# Substitutions in a minibinder against a Marivivens head-tail adaptor protein

One arginine stands out on our target, the head-tail adaptor protein from Marivivens: it makes backbone hydrogen bonds with a short stretch of our 91-residue minibinder. All structures here are predicted, and every verdict on binding is computed from them rather than measured.

Target: MKAPVLNTPLTLQTRTRTPDDAGGYAEGWSDVATVWAAVDARASASGTSLRIMARNDVRPALHDRILSGGRTYTINAVADAQRGFLLCFAKEDT

Starting binder: MGEPVKKTLTDRKTGETFTFSFQSDDPEFRKRIKDFKNVDSPDEAVSFFKNKIRPLIKPDDAGGFDRKVLGNPELVIQAIGNILLVLAEQD

Predicted structure:
């Protein structure tokens, strides 16, 4: 097992809700940070899954979005991995 | 076999900690942990850890660990991440 090489830039996005003029909300995405990561991607019939190792200086939240290579992925797990690293899973949006 | 490696998990919501040890140089342990490359989701990570890794680790408090860690994807993935980084450091 080799040390993680954080060579893949990912755009971390969080959902925003802005009041509209009709008493509801407009939903969108706001960029939080560029996250440099080691990314393992695996394609399947249900879409691409990402397993992501990164530094923990910007911590993604559950249901945040990753933008990478023109594709979007929803984060479905985040955990500390020791020594200032974190490990995330994300699934490509359908 | 060398000395066991000991690691402590922390539940971010409660601050509660769970300590376990493992033999990082055990060939069977290293063989099993490599199969994490095939784990694509949090549910698969929980199943993988429970079925393949848990039998080869030794929690300080097995009852508490089994009740509070094995069904918690965040703690399971934390445990796997700790193991992976230990093995990467040793290689």
């Amino acid at each position: 097992m080799k040390a993680p090489v954080l060579n893949t830039p990912l755009t971390l996005q969080t959902r925003t809700r802005t009041p509209d003029d009709a008493g509801g909300y407009a939903e969108g995405w706001s960029d939080v940070a560029t996250v440099w990561a080691a990314v393992d991607a695996r394609a399947s019939a249900s879409g691409t899954s990402l397993r992501i190792m990164a530094r923990n200086d910007v911590r993604p939240a559950l249901h945040d979005r990753i933008l990478s290579g023109g594709r979007t992925y929803t984060i479905n797990a985040v955990a500390d991995a020791q020594r200032g690293f974190l490990l995330c899973f994300a699934k490509e949006d359908t | 076999m060398g000395e066991p490696v000991k690691k402590t998990l922390t539940d971010r919501k409660t601050g509660e900690t769970f300590t376990f040890s493992f033999q990082s140089d055990d060939p069977e342990f290293r063989k099993r942990i490599k199969d994490f490359k095939n784990v694509d989701s949090p549910d698969e990570a929980v199943s993988f850890f429970k079925n393949k890794i848990r039998p080869l680790i030794k929690p300080d408090d097995a009852g508490g660990f089994d009740r509070k860690v094995l069904g918690n994807p965040e703690l399971v993935i934390q445990a796997i991440g700790n193991i992976l980084l230990v093995l990467a450091e040793q290689d």

That arginine is R51, and its binder partners are F36, K37 and V39. Nearby, the target's strands offer nonpolar A79, L87 and F89, while the binder's fourth helix reaches toward the target's N-terminus. Each variant is built on the current lead, initially the starting binder.

1. Binder A88, in the fourth helix, rests against target M1 and K2. Could A88K weaken the interaction? Yes, it is predicted to weaken it greatly. No reliable bound arrangement emerges, but a long, positive side chain may fit poorly beside target K2.

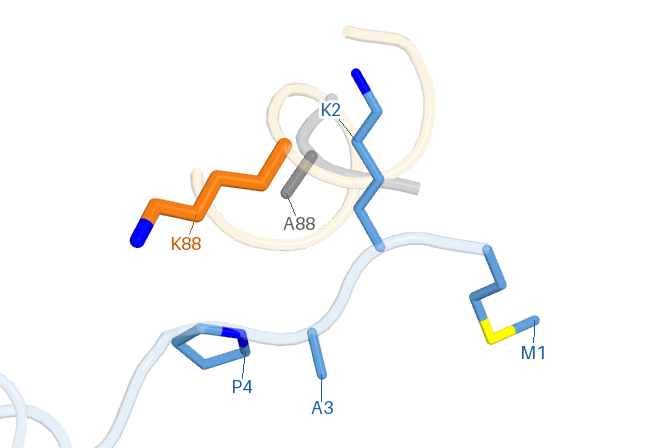
A88K beside target M1, K2, A3 and P4, with the old side chain gray, the new one orange and target residues blue. Only one of the repeated predictions is pictured each time, with dashes for its possible hydrogen bonds; the text counts only contacts that most of the models share.

2. Binder F36, in the first helix, lies against target R51, L87 and F89. What happens to binding with F36L? Predicted binding deteriorates sharply. Leucine only grazes R51, and binder V39 loses its contacts with target R51 and F89. The broad ring apparently fills a space that leucine cannot.

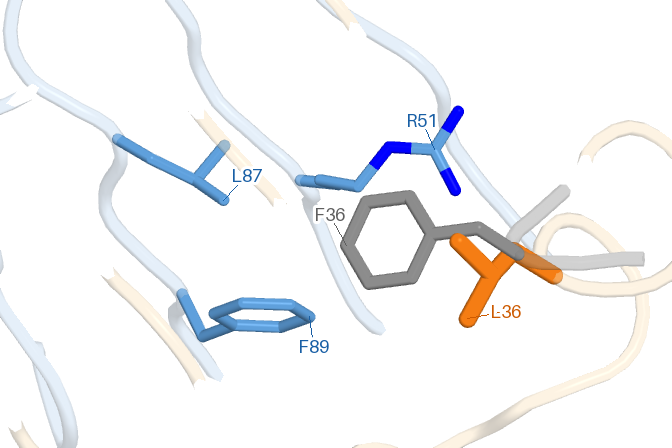
F36L with target R51, L87 and F89.

3. The binder's last residue, D91, touches target M1 and hydrogen-bonds to its backbone. Would swapping the current lead for the D91T variant improve our hit? No, a large setback is predicted. Threonine keeps the hydrogen bond but loses the packing. The negative charge may also matter near the target's positive N-terminus.

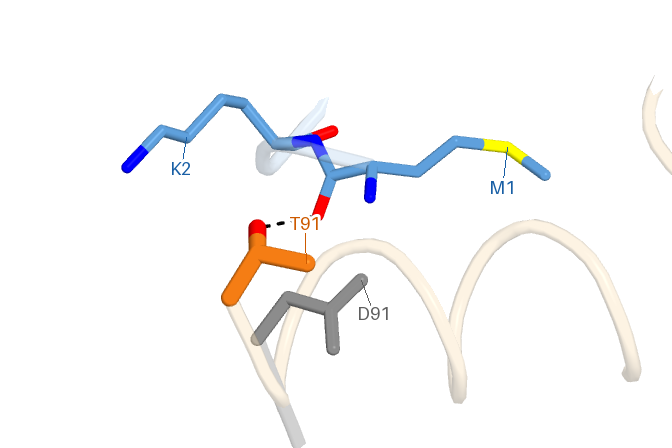
D91T with target M1 and K2.

4. Binder R12, in a loop, forms a salt bridge with target D80 and leans on target R59 despite their like charges. Could R12Q weaken the interaction? Yes, the expected loss is large. Glutamine hardly reaches either partner, suggesting that the bridge and packing outweigh the repulsion.

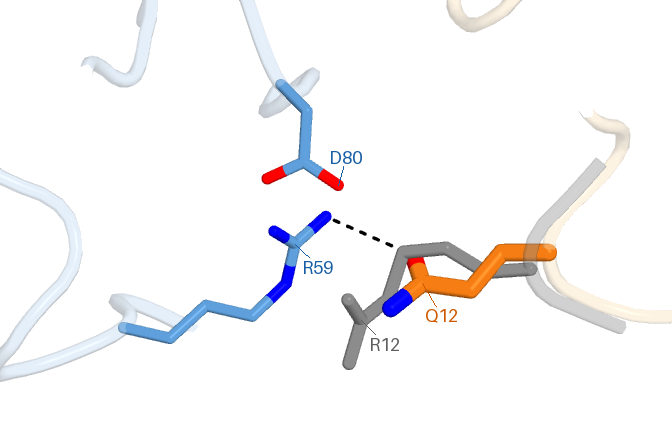
R12Q with target R59 and D80.

5. Return to binder D91 and its hold on target M1. What happens with D91R? Computed binding falls steeply. Arginine gives up the M1 contacts and sits near target K2, which probably repels it, and binder A88 loses touch with K2.

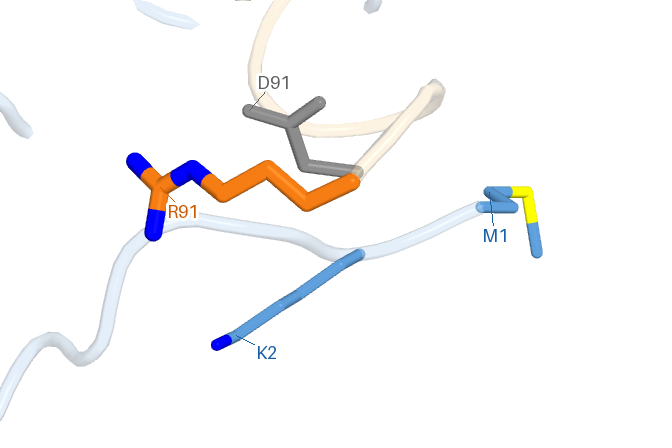
D91R with target M1 and K2.

6. Binder N38, in the first helix, makes a backbone hydrogen bond with target R42, while G81, in the fourth, skims target A81 and L87. Would N38E with G81I improve our hit? No, the prediction is a major setback, with no dependable placement of the binder. Isoleucine may crowd a tight spot, though either substitution could be responsible.

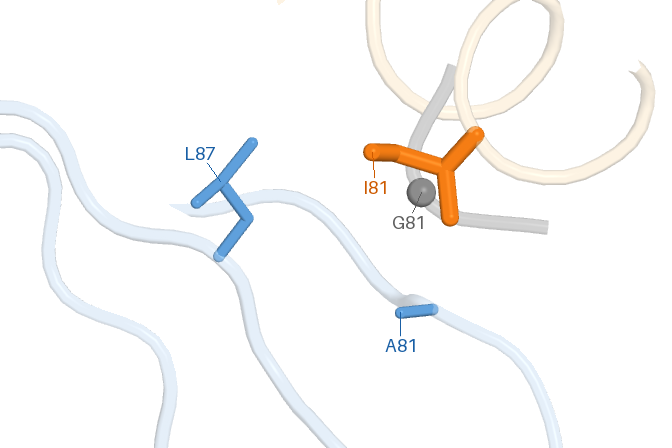
G81I with target A81 and L87.

7. Binder N82, in the fourth helix, touches target Q82. Could N82K weaken the interaction? Yes, it is predicted to weaken it. Lysine touches both A81 and Q82 of the target, so the contacts do not explain the loss.

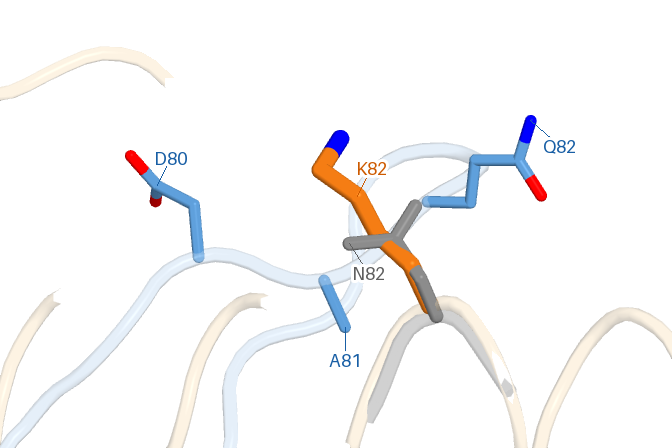
N82K with target D80, A81 and Q82.

8. In the same helix, binder E74 forms a salt bridge with target R59 and touches A79, while binder L87 meets target M1. What happens with E74R and L87F together? Modelled binding deteriorates badly, and no trustworthy complex appears. Turning attraction to R59 into repulsion is a plausible cause, but neither substitution is tested alone.

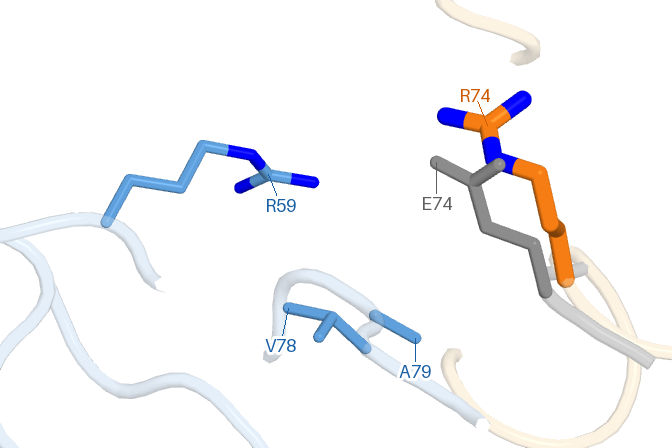
E74R with target R59, V78 and A79.

9. Binder K37 makes a backbone hydrogen bond with target R51, and binder I77 nestles against target A79, L87 and F89. Could K37R with I77Y weaken the interaction? Yes, severely, according to the prediction, which leaves the binder's position uncertain. Tyrosine may be too bulky and polar for that patch, although K37R could contribute.

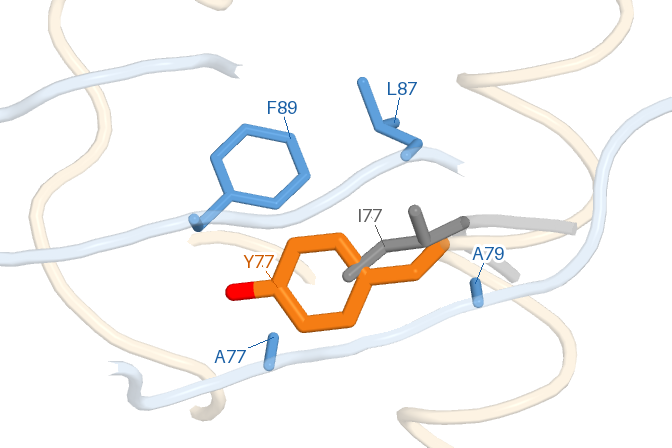
I77Y with target A77, A79, L87 and F89.

10. Binder D40, in a loop, lies against target R42 and forms a salt bridge with it. Could D40E weaken the interaction? Yes, a large loss is predicted. Glutamate still touches R42 and adds a backbone hydrogen bond with target S49, but the bridge disappears, as does binder N38's backbone bond with R42. The extra length seems to misplace the charge.

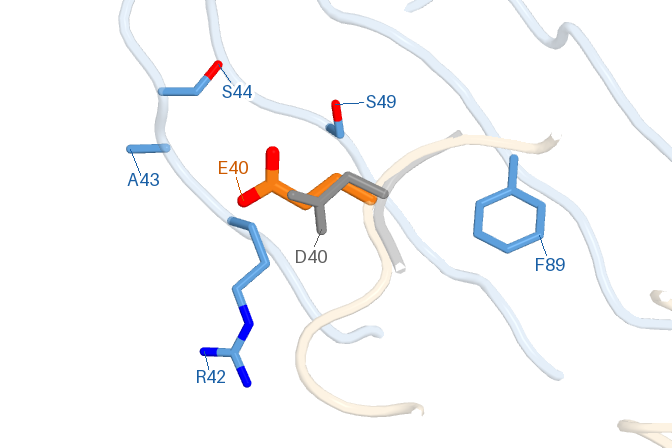
D40E with target R42, A43, S44, S49 and F89.

11. In the fourth helix, binder Q78 brushes target A79 and D80, while binder L85 sits among target P4, A81, Q82 and F85. What happens with Q78I and L85P? Predicted binding drops sharply, with no convincing arrangement of the pair. Proline probably disturbs the helix and removes nonpolar packing, though its effect is not isolated.

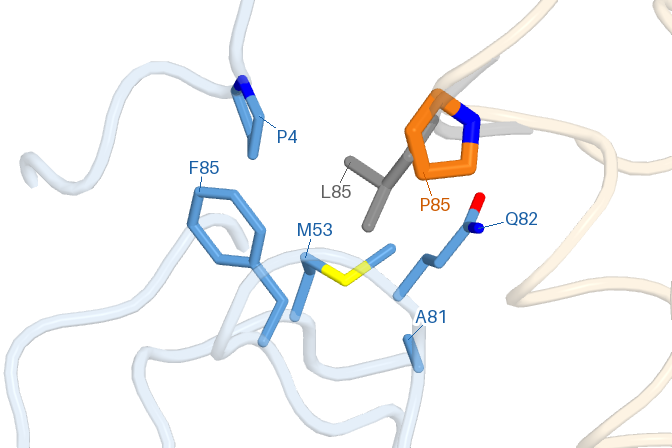
L85P with target P4, M53, A81, Q82 and F85.

12. Binder K7, in the first strand, touches and hydrogen-bonds to target Q82, while binder K34, in the first helix, has no lasting target contact. Would K7E with K34E improve our hit? Yes, an improvement is predicted, and this variant becomes the current lead. E7 only grazes Q82, and E34 finds no steady partner. Binder N82 gains a hydrogen bond to Q82's backbone, while binder N38, L85 and A88 each lose a contact. These shifts hardly explain the gain. A more negative binder may suit this arginine-rich site, but neither substitution can be credited alone.

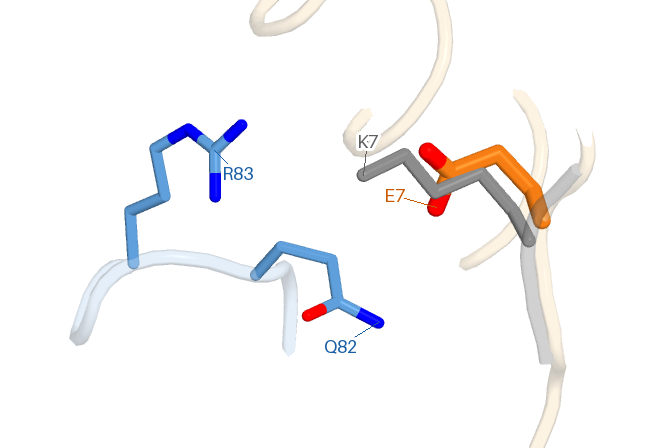
K7E with target Q82 and R83.

13. Binder R12 still pairs with target D80 and leans on R59. Could R12K weaken the interaction? Yes, weaker binding is expected. Lysine keeps the salt bridge and stays near R59's like charge, but no longer packs against it. Charge alone may not replace arginine's close fit.

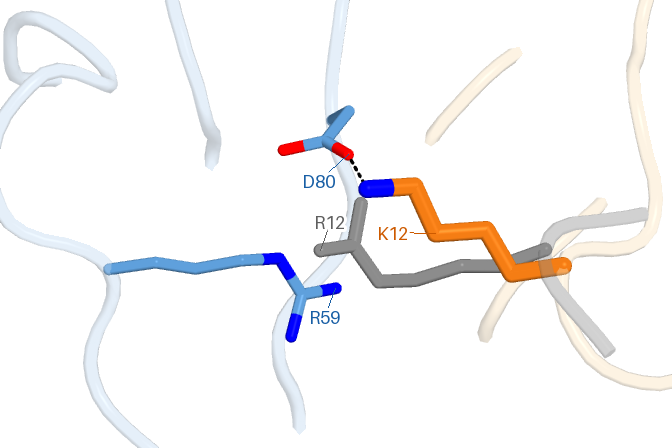
R12K with target R59 and D80.

14. Take binder R12 again, with those same partners, and L85, now against target P4, Q82 and F85. What happens with R12P and L85E? Computed binding deteriorates greatly, and the binder has no reliable placement. Proline cannot form the salt bridge and glutamate brings charge to a largely nonpolar patch, so both may hurt.

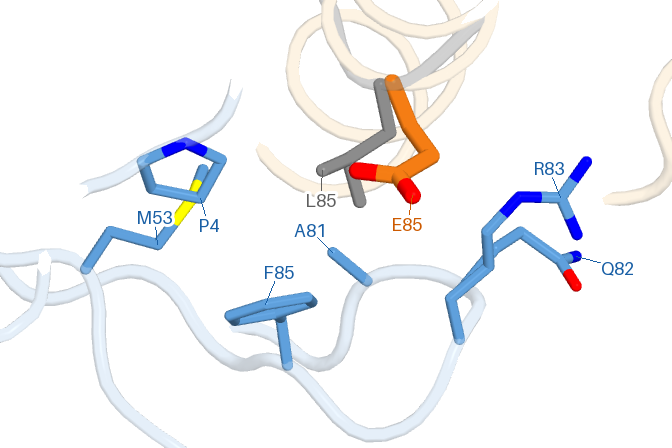
L85E, laid onto the earlier design's pose, with target P4, M53, A81, Q82, R83 and F85.

15. Binder D40 still touches target R42 and bridges to its charge. Would the D40F variant improve our hit? Yes, it is a predicted improvement and becomes the current lead. The ring spreads across target D40, A41, R42, S49 and R51. Binder E44 now forms a salt bridge with R42, and binder N38 trades its hydrogen bond to R42 for a backbone one. Broad packing, which arginines readily offer an aromatic ring, probably more than repays the lost aspartate.

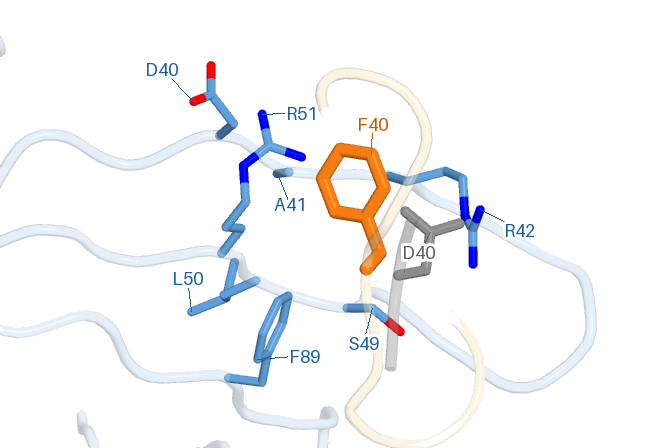
Binder D40F with target D40, A41, R42, S49, L50, R51 and F89.

16. In this lead, binder R12 keeps its contacts with target D80 and R59. Could R12K weaken the interaction here? Unlikely; predicted binding stays similar, and the lead is unchanged. Lysine again bridges to D80 near R59, but now also packs against D80. That contact, or support from binder F40, may explain why it is tolerated here.

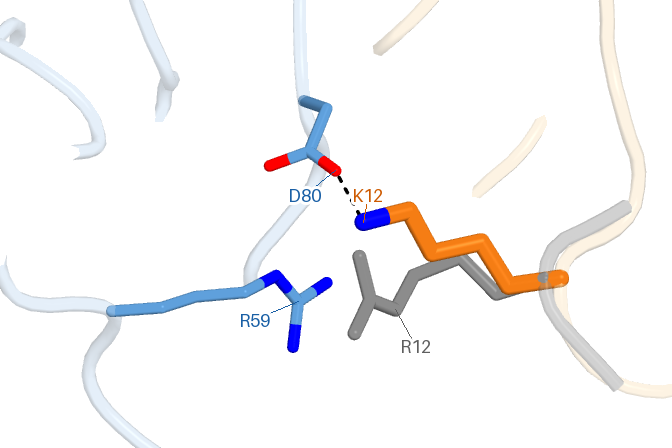
R12K beside target R59 and D80.

17. Binder E44, in the second helix, holds a salt bridge with target R42. What happens with E44M? Binding is expected to stay level, and the lead keeps E44. Methionine makes no lasting target contact, which suggests that this bridge adds little.

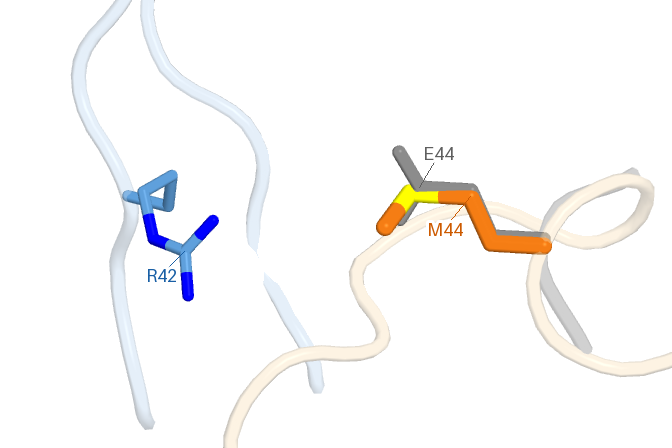
E44M with target R42.

The best design overall carries K7E, K34E and D40F. It is predicted to bind far better than the starting binder, with a confidently modelled interface.

Final binder: MGEPVKETLTDRKTGETFTFSFQSDDPEFRKRIEDFKNVFSPDEAVSFFKNKIRPLIKPDDAGGFDRKVLGNPELVIQAIGNILLVLAEQD

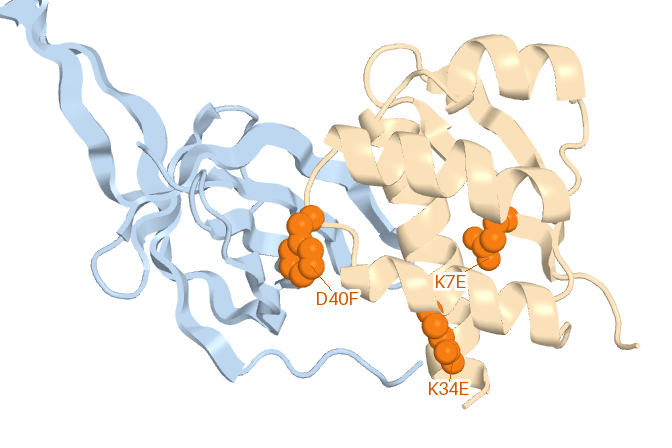
The final complex, with the target pale blue, the binder pale orange and side chains that differ from the start as orange spheres.

So what does this target want? The predictions favor aromatic rings at binder positions 36 and 40, the first against target R51 and F89, the second across target R42, S49 and R51. They favor a positive side chain at 12 for target D80, with arginine the safer choice, and aspartate at 91 by the target's N-terminus. Glutamates at 7 and 34 help as a pair, while 44 can do without its charge.

Along the binder's fourth helix, the predictions prefer small A88 and neutral N82 to lysine. Paired substitutions suggest, less firmly, keeping acidic E74, tiny G81 and aliphatic I77 and L85. They argue against positive charge near target K2, extra bulk or charge on the nonpolar patches, and proline within that helix. Even conservative substitutions deserve caution, since F36L and D40E each bring a large predicted loss.